The target was the PTS mannose/fructose/sorbose transporter subunit IIB from Holdemania massiliensis.

Target sequence: MKITMARIDNRLLHGIVIAQYLPQADCQRIMVIDDEVANNPKKKEMMMFAKPDGYAASIIPLAKALENFKNSKYEGQRIFILAKTPQVFSALLEIGVPIPELIIGATDRLNEGIKLSNRAYISEEEADVCRHIQQLGTRIIVQHAPSVTPVDLSKIIH

Starting nanobody, numbered sequentially along the chain: EVQLVESGGGLVQAGGFLRLSCELRGSTLGLREMAWFRQAPGKEREFVAGMSRNPNYAEFVKGRFTISRDNAKSTVYLQMSSLKPEDTAIYFCARAQYYSGRWSDAYATYWGRGTQVTVSS

The predicted pose of the binder on its target:
């Protein structure tokens, strides 16, 4: 099992992700970890409709993702993980799921907290979570789209 | 292998005090969010207090409990005061985080074995 791409995106599986990141993710499964979408049948159905052909998909709450990874459910798979917050990736790392790199693309937070880019802001609490993720060995970059030069988070905070 | 070891539970009279300790072994406490949960007989496990950058408390605490951390000792504390018989439960320390607008036992990554608190009337 391998996490080939990990991205924080407040819209999860949408245009930039589908058109630009997914083609280079080298993945078999797209995994959206988000409790609101996973527990709302209409939102889940709409997001599944947006999924391109040729990919397996999971739209699941965090608790289910943690259970499934602990049980080795995705053994042998290459997975692209999308979530809205860094807490998802922190929790995965804590149970031993390796994540070499995390992309902060876009956040719900706008114009308050710590500015990472025009599309991404984090709170002090979220910055602490990101520092913990870095301490566990994950490189964090800030990048809205693949054409944008990535900025290592360590150059923005700390 | 990360372990959480709770201590400090016991029998106490109503109105009394206890301090629970939770030592993280096998890693450093660092910037980890940590939480206390409790479970009374026949009840669901419920959130008590969480420690992120700032402390957070369940409503039923009402200023009676204080969570704190000592990073040098890799330990989180729960100072309990004005204890009531309703506080009788097993208290669990967890590596958990504030997520999706709440502290939930479903978001805990690992748990201690718990420490019993019994408050007599």
């Amino acid at each position: 099992m391998k996490i080939t791409m990990a991205r924080i995106d407040n819209r999860l599986l949408h245009g930039i992700v589908i058109a630009q990141y997914l083609p280079q993710a080298d993945c078999q499964r797209i995994m959206v970890i988000d409790d609101e979408v996973a527990n709302n049948p209409k939102k889940k159905e709409m997001m599944m409709f947006a999924k391109p052909d040729g990919y397996a998909a999971s739209i699941i709450p965090l608790a289910k993702a943690l259970e499934n990874f602990k049980n080795s459910k995705y053994e042998g798979q290459r997975i692209f993980i999308l979530a809205k917050t860094p807490q998802v990736f922190s929790a995965l790392l804590e149970i031993g799921v390796p994540i070499p790199e995390l992309i902060i693309g876009a956040t719900d937070r706008l114009n308050e907290g710590i500015k990472l880019s025009n599309r991404a802001y984090i709170s002090e609490e979220e910055a602490d979570v990101c520092r913990h993720i870095q301490q566990l060995g994950t490189r964090i970059i800030v990048q809205h789209a693949p054409s944008v030069t990535p900025v290592d988070l360590s150059k923005i905070i700390h | 292998e990360v372990q959480l070891v709770e201590s400090g539970g016991g029998l106490v009279q109503a109105g009394g005090f206890l301090r629970l300790s939770c030592e993280l072994r096998g890693s450093t406490l660092g910037l980890r969010e940590m939480a206390w949960f409790r479970q009374a007989p026949g009840k669901e496990r419920e959130f008590v207090a969480g420690m992120s950058r700032n402390p957070n408390y369940a409503e039923f605490v009402k200023g009676r409990f204080t969570i704190s951390r000592d990073n040098a000792k890799s330990t989180v504390y729960l100072q309990m005061s004005s204890l009531k018989p309703e506080d009788t439960a097993i208290y669990f320390c967890a590596r958990a985080q504030y997520y999706s607008g709440r502290w939930s036992d479903a978001y805990a990554t690992y748990w201690g074995r718990g420490t019993q608190v019994t408050v007599s009337s």

Every structure and binding effect described here was computed, not measured.

The first round put leucine in place of Arg32 and histidine in place of Glu33, both in the binder's CDR1, and the predicted grip on the target tightened. Arg32 had formed a salt bridge with the target's Glu94, whereas leucine lay against Asp128. Glu33 had made no lasting contact, but histidine rested on the target's Val129 and His132. Removing an acid from beside this acidic surface may have helped, though neither change was tried alone. This design became the baseline.

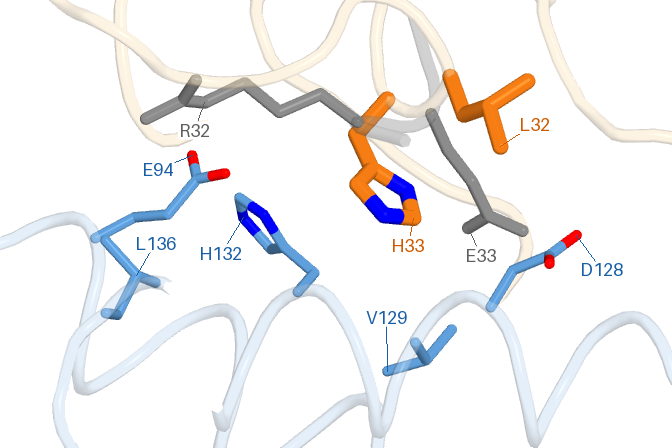
Leucine in place of Arg32 and histidine in place of Glu33, with old side chains gray, new ones orange, and the target's Glu94, Asp128, Val129 and His132 blue. Throughout, dashed lines are the polar contacts of just the one model drawn; a bond that most other predictions lack is treated as absent in the text.

Grafting on tyrosine in place of Leu32 and arginine in place of Tyr99 greatly loosened the predicted grip. Tyr99, in CDR3, had hydrogen-bonded to the target's Asp35 and lain against Leu62 and Val88, while arginine reached only Thr85. The binder's Tyr32 added contacts with the target's Glu125 and Val129, so losing an aromatic ring from a partly hydrophobic site was the likelier cause.

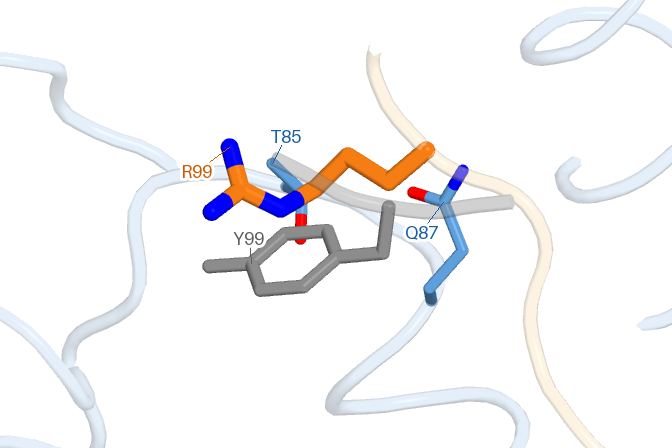
Arginine in place of Tyr99 near the target's Thr85 and Gln87, with the old binder laid onto the new pose.

With tyrosine in place of Gln97 in CDR3, the complex was predicted to form less readily. Glutamine had touched the target's Gln87 and hydrogen-bonded to Ser90. Tyrosine kept both, reached Ala91, and added hydrogen bonds to Glu94 and His132, although the binder's Tyr107 lost touch with the target's Ala63. The contacts did not explain the result, since a fuller interface fared worse.

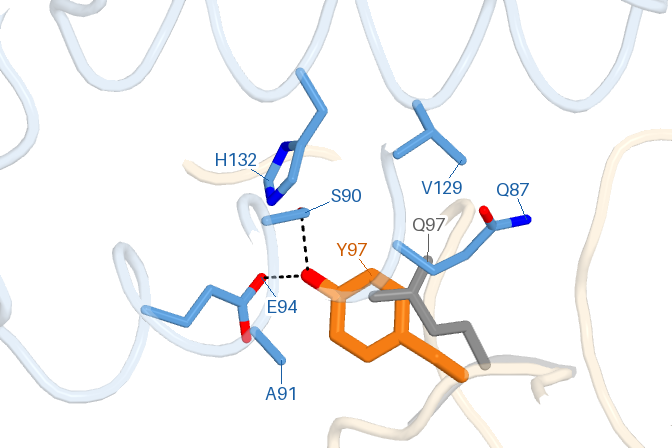
Tyrosine in place of Gln97, with the target's Gln87, Ser90, Ala91, Glu94 and His132.

Once CDR3 had isoleucine in place of Arg95 and tryptophan in place of Tyr107, the binder was predicted to hold far more loosely. Arg95 had paired with the target's Glu94, and Tyr107 had contacted its Asp35, Leu62 and Ala63. The variant could not be placed reliably, so its contacts were unknown. The missing charge, the bulkier ring or both could have been responsible.

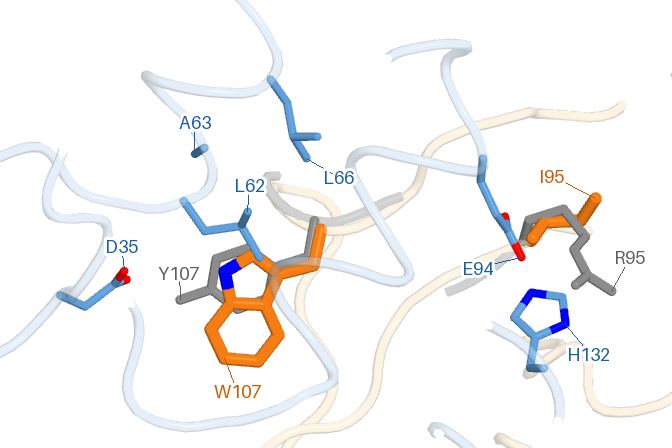
Isoleucine in place of Arg95 and tryptophan in place of Tyr107, laid onto the earlier pose beside the target's Asp35, Leu62, Ala63 and Glu94.

Introducing arginine in place of Asn54 in CDR2 weakened the modelled grip. Asparagine had only grazed the target's Glu125, and arginine found no steady partner. A nearby acid thus did not guarantee a salt bridge, though so small a shift in contacts hardly accounted for the decline.

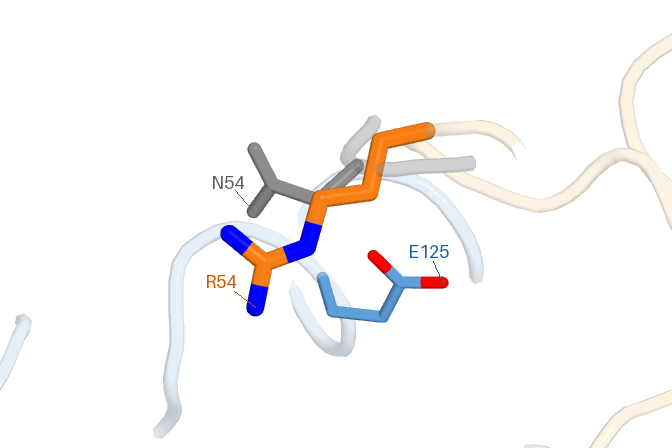
Arginine in place of Asn54, near the target's Glu125.

Arginine in place of His33 made the complex much less likely to form in the prediction. Histidine had sat on the target's Val129 and His132. Arginine left Val129, hydrogen-bonded to His132 and gained a salt bridge with Glu94. Meanwhile the binder's Tyr99 lost its hydrogen bond to the target's Asp35, and the binder's Ser100 lost contact with that same residue. The compact ring apparently fitted better than a long, charged chain.

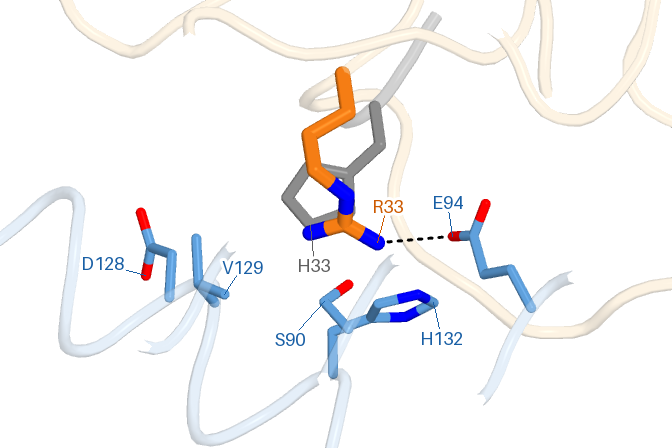
Arginine in place of His33, with the target's Glu94, Val129 and His132.

With tyrosine in place of Leu29 and phenylalanine in place of Tyr107, the binder was expected to grip more tightly. In CDR1, Tyr29 kept leucine's contacts with the target's His132 and Leu136 and extended to Glu94. Phe107 stayed on the target's Leu62 but gave up Ala63 and the hydrogen bond to Asp35, which was evidently dispensable here. The binder's Arg95 also gained a hydrogen bond to the target's His132. The credit could not be divided, and both changes entered the baseline.

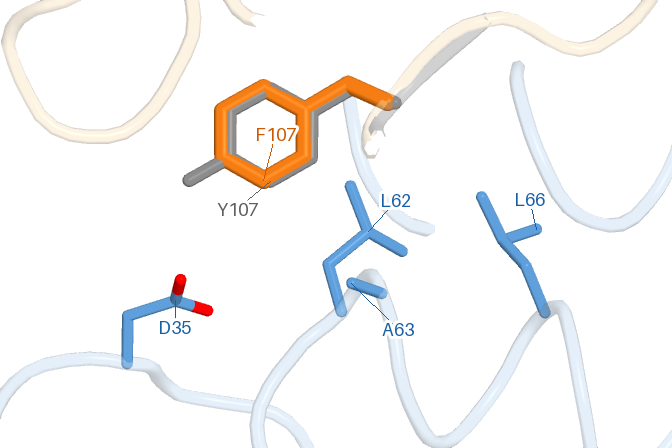
Phenylalanine in place of Tyr107, with the target's Asp35, Leu62 and Ala63.

Putting glutamine in place of Arg53 and proline in place of Asn54 sharply loosened the predicted hold. Arg53, in CDR2, had formed salt bridges with the target's Glu124 and Asp128, despite lying near its Arg131. Glutamine managed only hydrogen bonding to Asp128, and proline made no lasting contact. The lost charge probably mattered, although proline may also have constrained the loop.

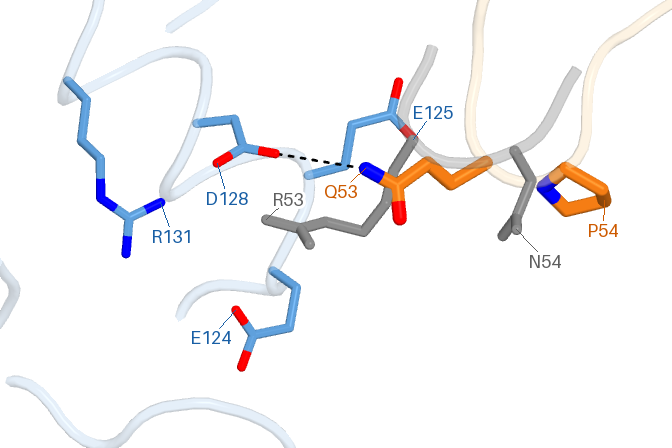
Glutamine in place of Arg53 and proline in place of Asn54, with the target's Glu124, Glu125, Asp128 and Arg131.

Given isoleucine in place of Thr109 and histidine in place of Tyr110, at the end of CDR3, the complex was computed to form less readily. Threonine had lain against the target's Ala91, Glu94 and Ile95 and hydrogen-bonded to Glu94. Isoleucine, lacking a hydroxyl, lost that bond and also the Ile95 contact. His110 only brushed the target's Glu94, whose backbone the tyrosine had hydrogen-bonded. Either loss could have contributed.

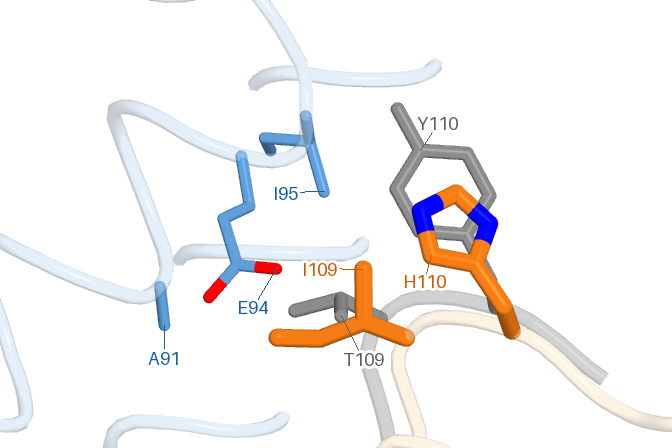
Isoleucine in place of Thr109 and histidine in place of Tyr110, with the target's Ala91, Glu94 and Ile95.

After a round with tyrosine in place of Arg53 and arginine in place of Asn54, the predicted grip was looser than the baseline's. Tyrosine still lay against the target's Glu124 and Glu125 but could not form salt bridges, and the binder's Arg54 again found no partner. Moving the charge one position along did not rescue it, although Arg54 had already been unfavorable alone.

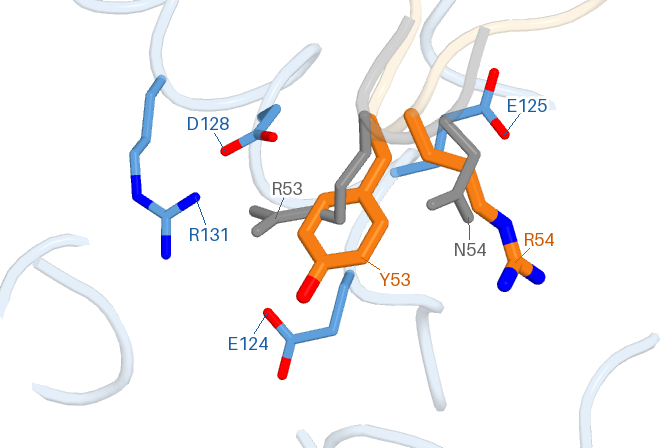
Tyrosine in place of Arg53 and arginine in place of Asn54, with the target's Glu124, Glu125 and Asp128.

Grafting on isoleucine in place of Tyr29 and leucine in place of Ala96 weakened the computed grip severely. Of the target's Glu94, His132 and Leu136, which tyrosine had spanned, isoleucine kept only His132. Position 96 in CDR3 had no steady target contact before or after. The smaller footprint at position 29 was a plausible cause, but the added bulk at 96 may have disturbed the loop too.

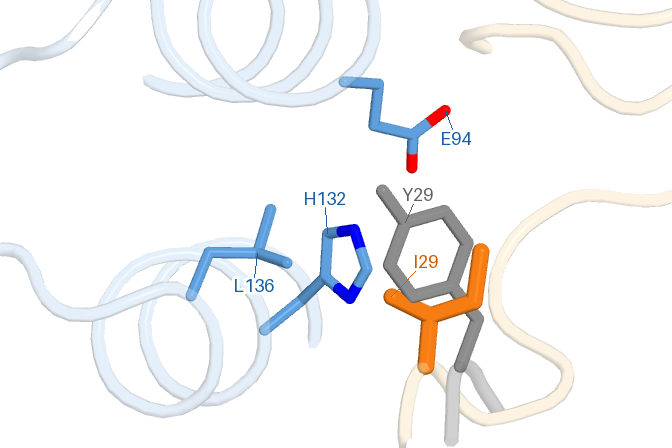
Isoleucine in place of Tyr29, with the target's Glu94, His132 and Leu136.

With tryptophan in place of Tyr29, the complex was predicted to form more readily. Both rings touched the same target residues, Glu94, His132 and Leu136, so the broader indole presumably covered that patch more fully. This single change was carried into the baseline.

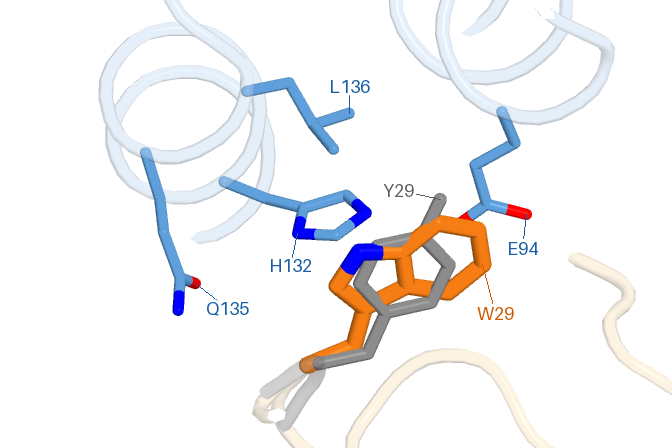
Tryptophan in place of Tyr29, with the target's Glu94, His132, Gln135 and Leu136.

Once it had phenylalanine in place of Leu32 and glutamate in place of Arg95, the binder was expected to grip much more loosely. Arginine's salt bridge to the target's Glu94 and hydrogen bond to His132 gave way to two acids side by side, which probably repelled each other. Phe32 left the target's Asp128 for Val129 and His132, while the binder's His33 lost the Val129 contact, suggesting some crowding as well.

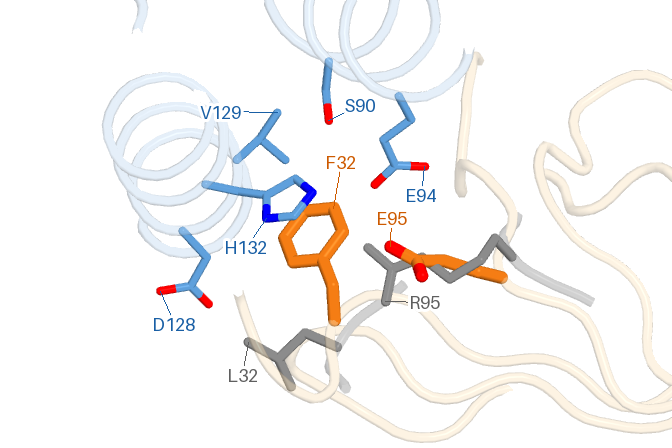
Phenylalanine in place of Leu32 and glutamate in place of Arg95, with the target's Glu94, Asp128, Val129 and His132.

Placing glutamate in place of Ala106 and serine in place of Thr109 in CDR3 greatly reduced the modelled hold. Serine kept the hydrogen bond to the target's Glu94 but, without threonine's methyl group, lost the packing against Ala91, Glu94 and Ile95. Ala106 had skimmed the target's Ala63 and Leu66, and glutamate rested on Ala63 with no salt bridge. Both lost packing and an unpaired charge were possible causes.

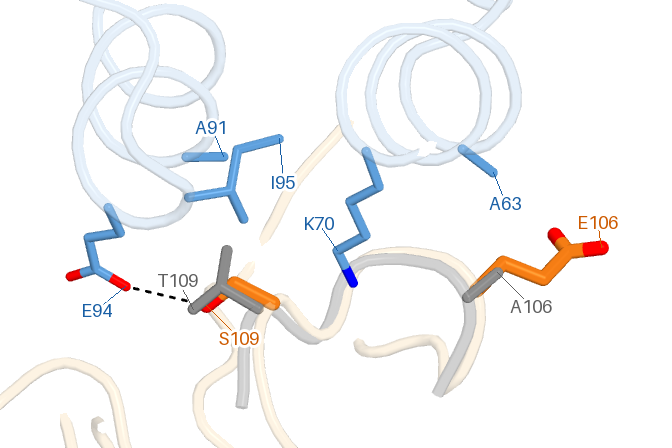
Glutamate in place of Ala106 and serine in place of Thr109, with the target's Ala63, Ala91, Glu94 and Ile95.

With tyrosine in place of Trp29 and glutamate in place of Arg95, the complex was predicted to form far less readily. Both original residues had engaged the target's Glu94 and His132, and the variant yielded no trustworthy pose. Because an earlier baseline had carried Tyr29 and otherwise differed only at position 95, the charge reversal was probably the main cause.

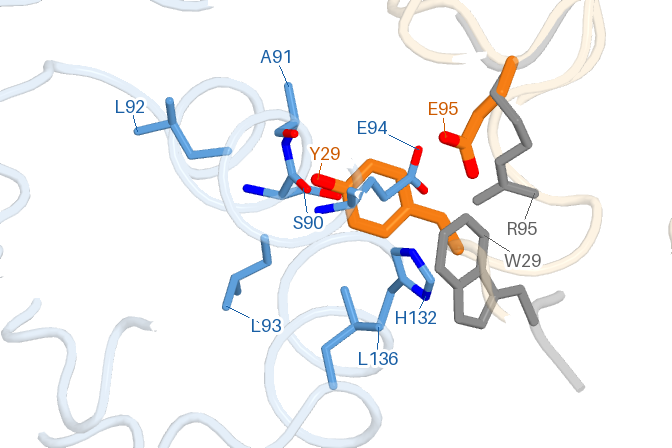
Tyrosine in place of Trp29 and glutamate in place of Arg95, laid onto the earlier pose beside the target's Glu94, His132 and Leu136.

With phenylalanine in place of Tyr98 and alanine in place of Tyr110, the predicted grip was about as tight as the baseline's. Either ring at CDR3 position 98 only grazed the target's Gln87. Alanine gave up all of Tyr110's contact with the target's Glu94 at little apparent cost, hinting that Thr109 had been the more important loss when it was replaced alongside Tyr110. The baseline stayed as it was.

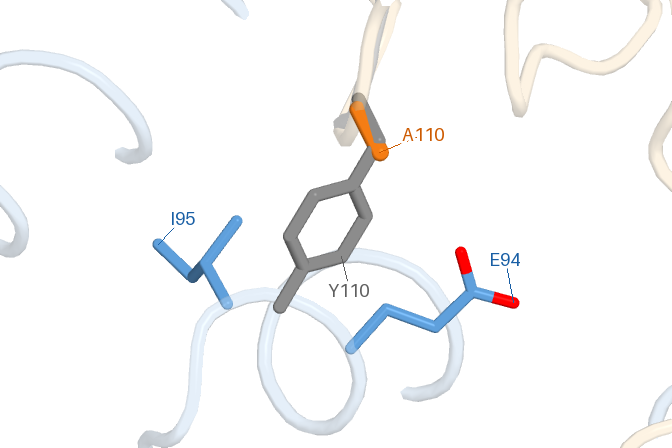
Alanine in place of Tyr110, near the target's Glu94 and Ile95.

The best design carried Trp29, Leu32, His33 and Phe107. It was predicted to bind far better than the starting nanobody, with a confidently modelled interface.

Final sequence: EVQLVESGGGLVQAGGFLRLSCELRGSTWGLLHMAWFRQAPGKEREFVAGMSRNPNYAEFVKGRFTISRDNAKSTVYLQMSSLKPEDTAIYFCARAQYYSGRWSDAFATYWGRGTQVTVSS

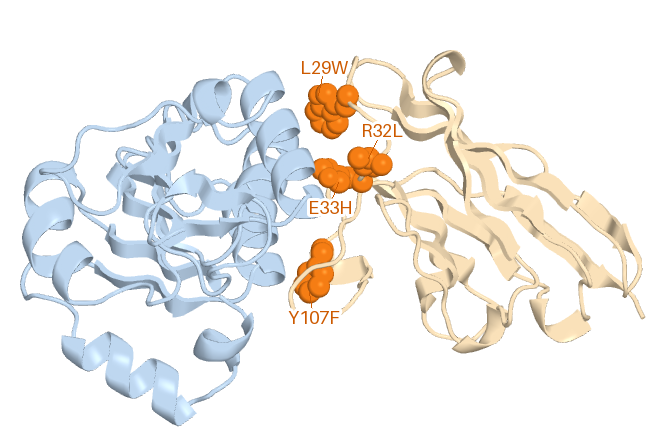
The whole final complex, with the target pale blue, the binder pale orange and the side chains that differ from the start as orange spheres.

Overall, the predictions favored a large aromatic at binder position 29, over the target's Glu94, His132 and Leu136, and histidine at 33, against its Val129 and His132. They favored arginines at 53 and 95, paired respectively with the target's Glu124 and Asp128 and with its Glu94. On evidence from paired changes, they also favored leucine at 32, tyrosine at 99 by the target's Asp35, Leu62 and Val88, phenylalanine at 107 on its Leu62, and threonine at 109, offering both packing and a hydroxyl. Binder positions 98 and 110 appeared more tolerant.

The predictions disfavored arginine at binder positions 33 and 54, tyrosine at 97, and designs that removed or reversed the charge at 53 or 95. An extra salt bridge or hydrogen bond was not enough by itself to improve predicted binding.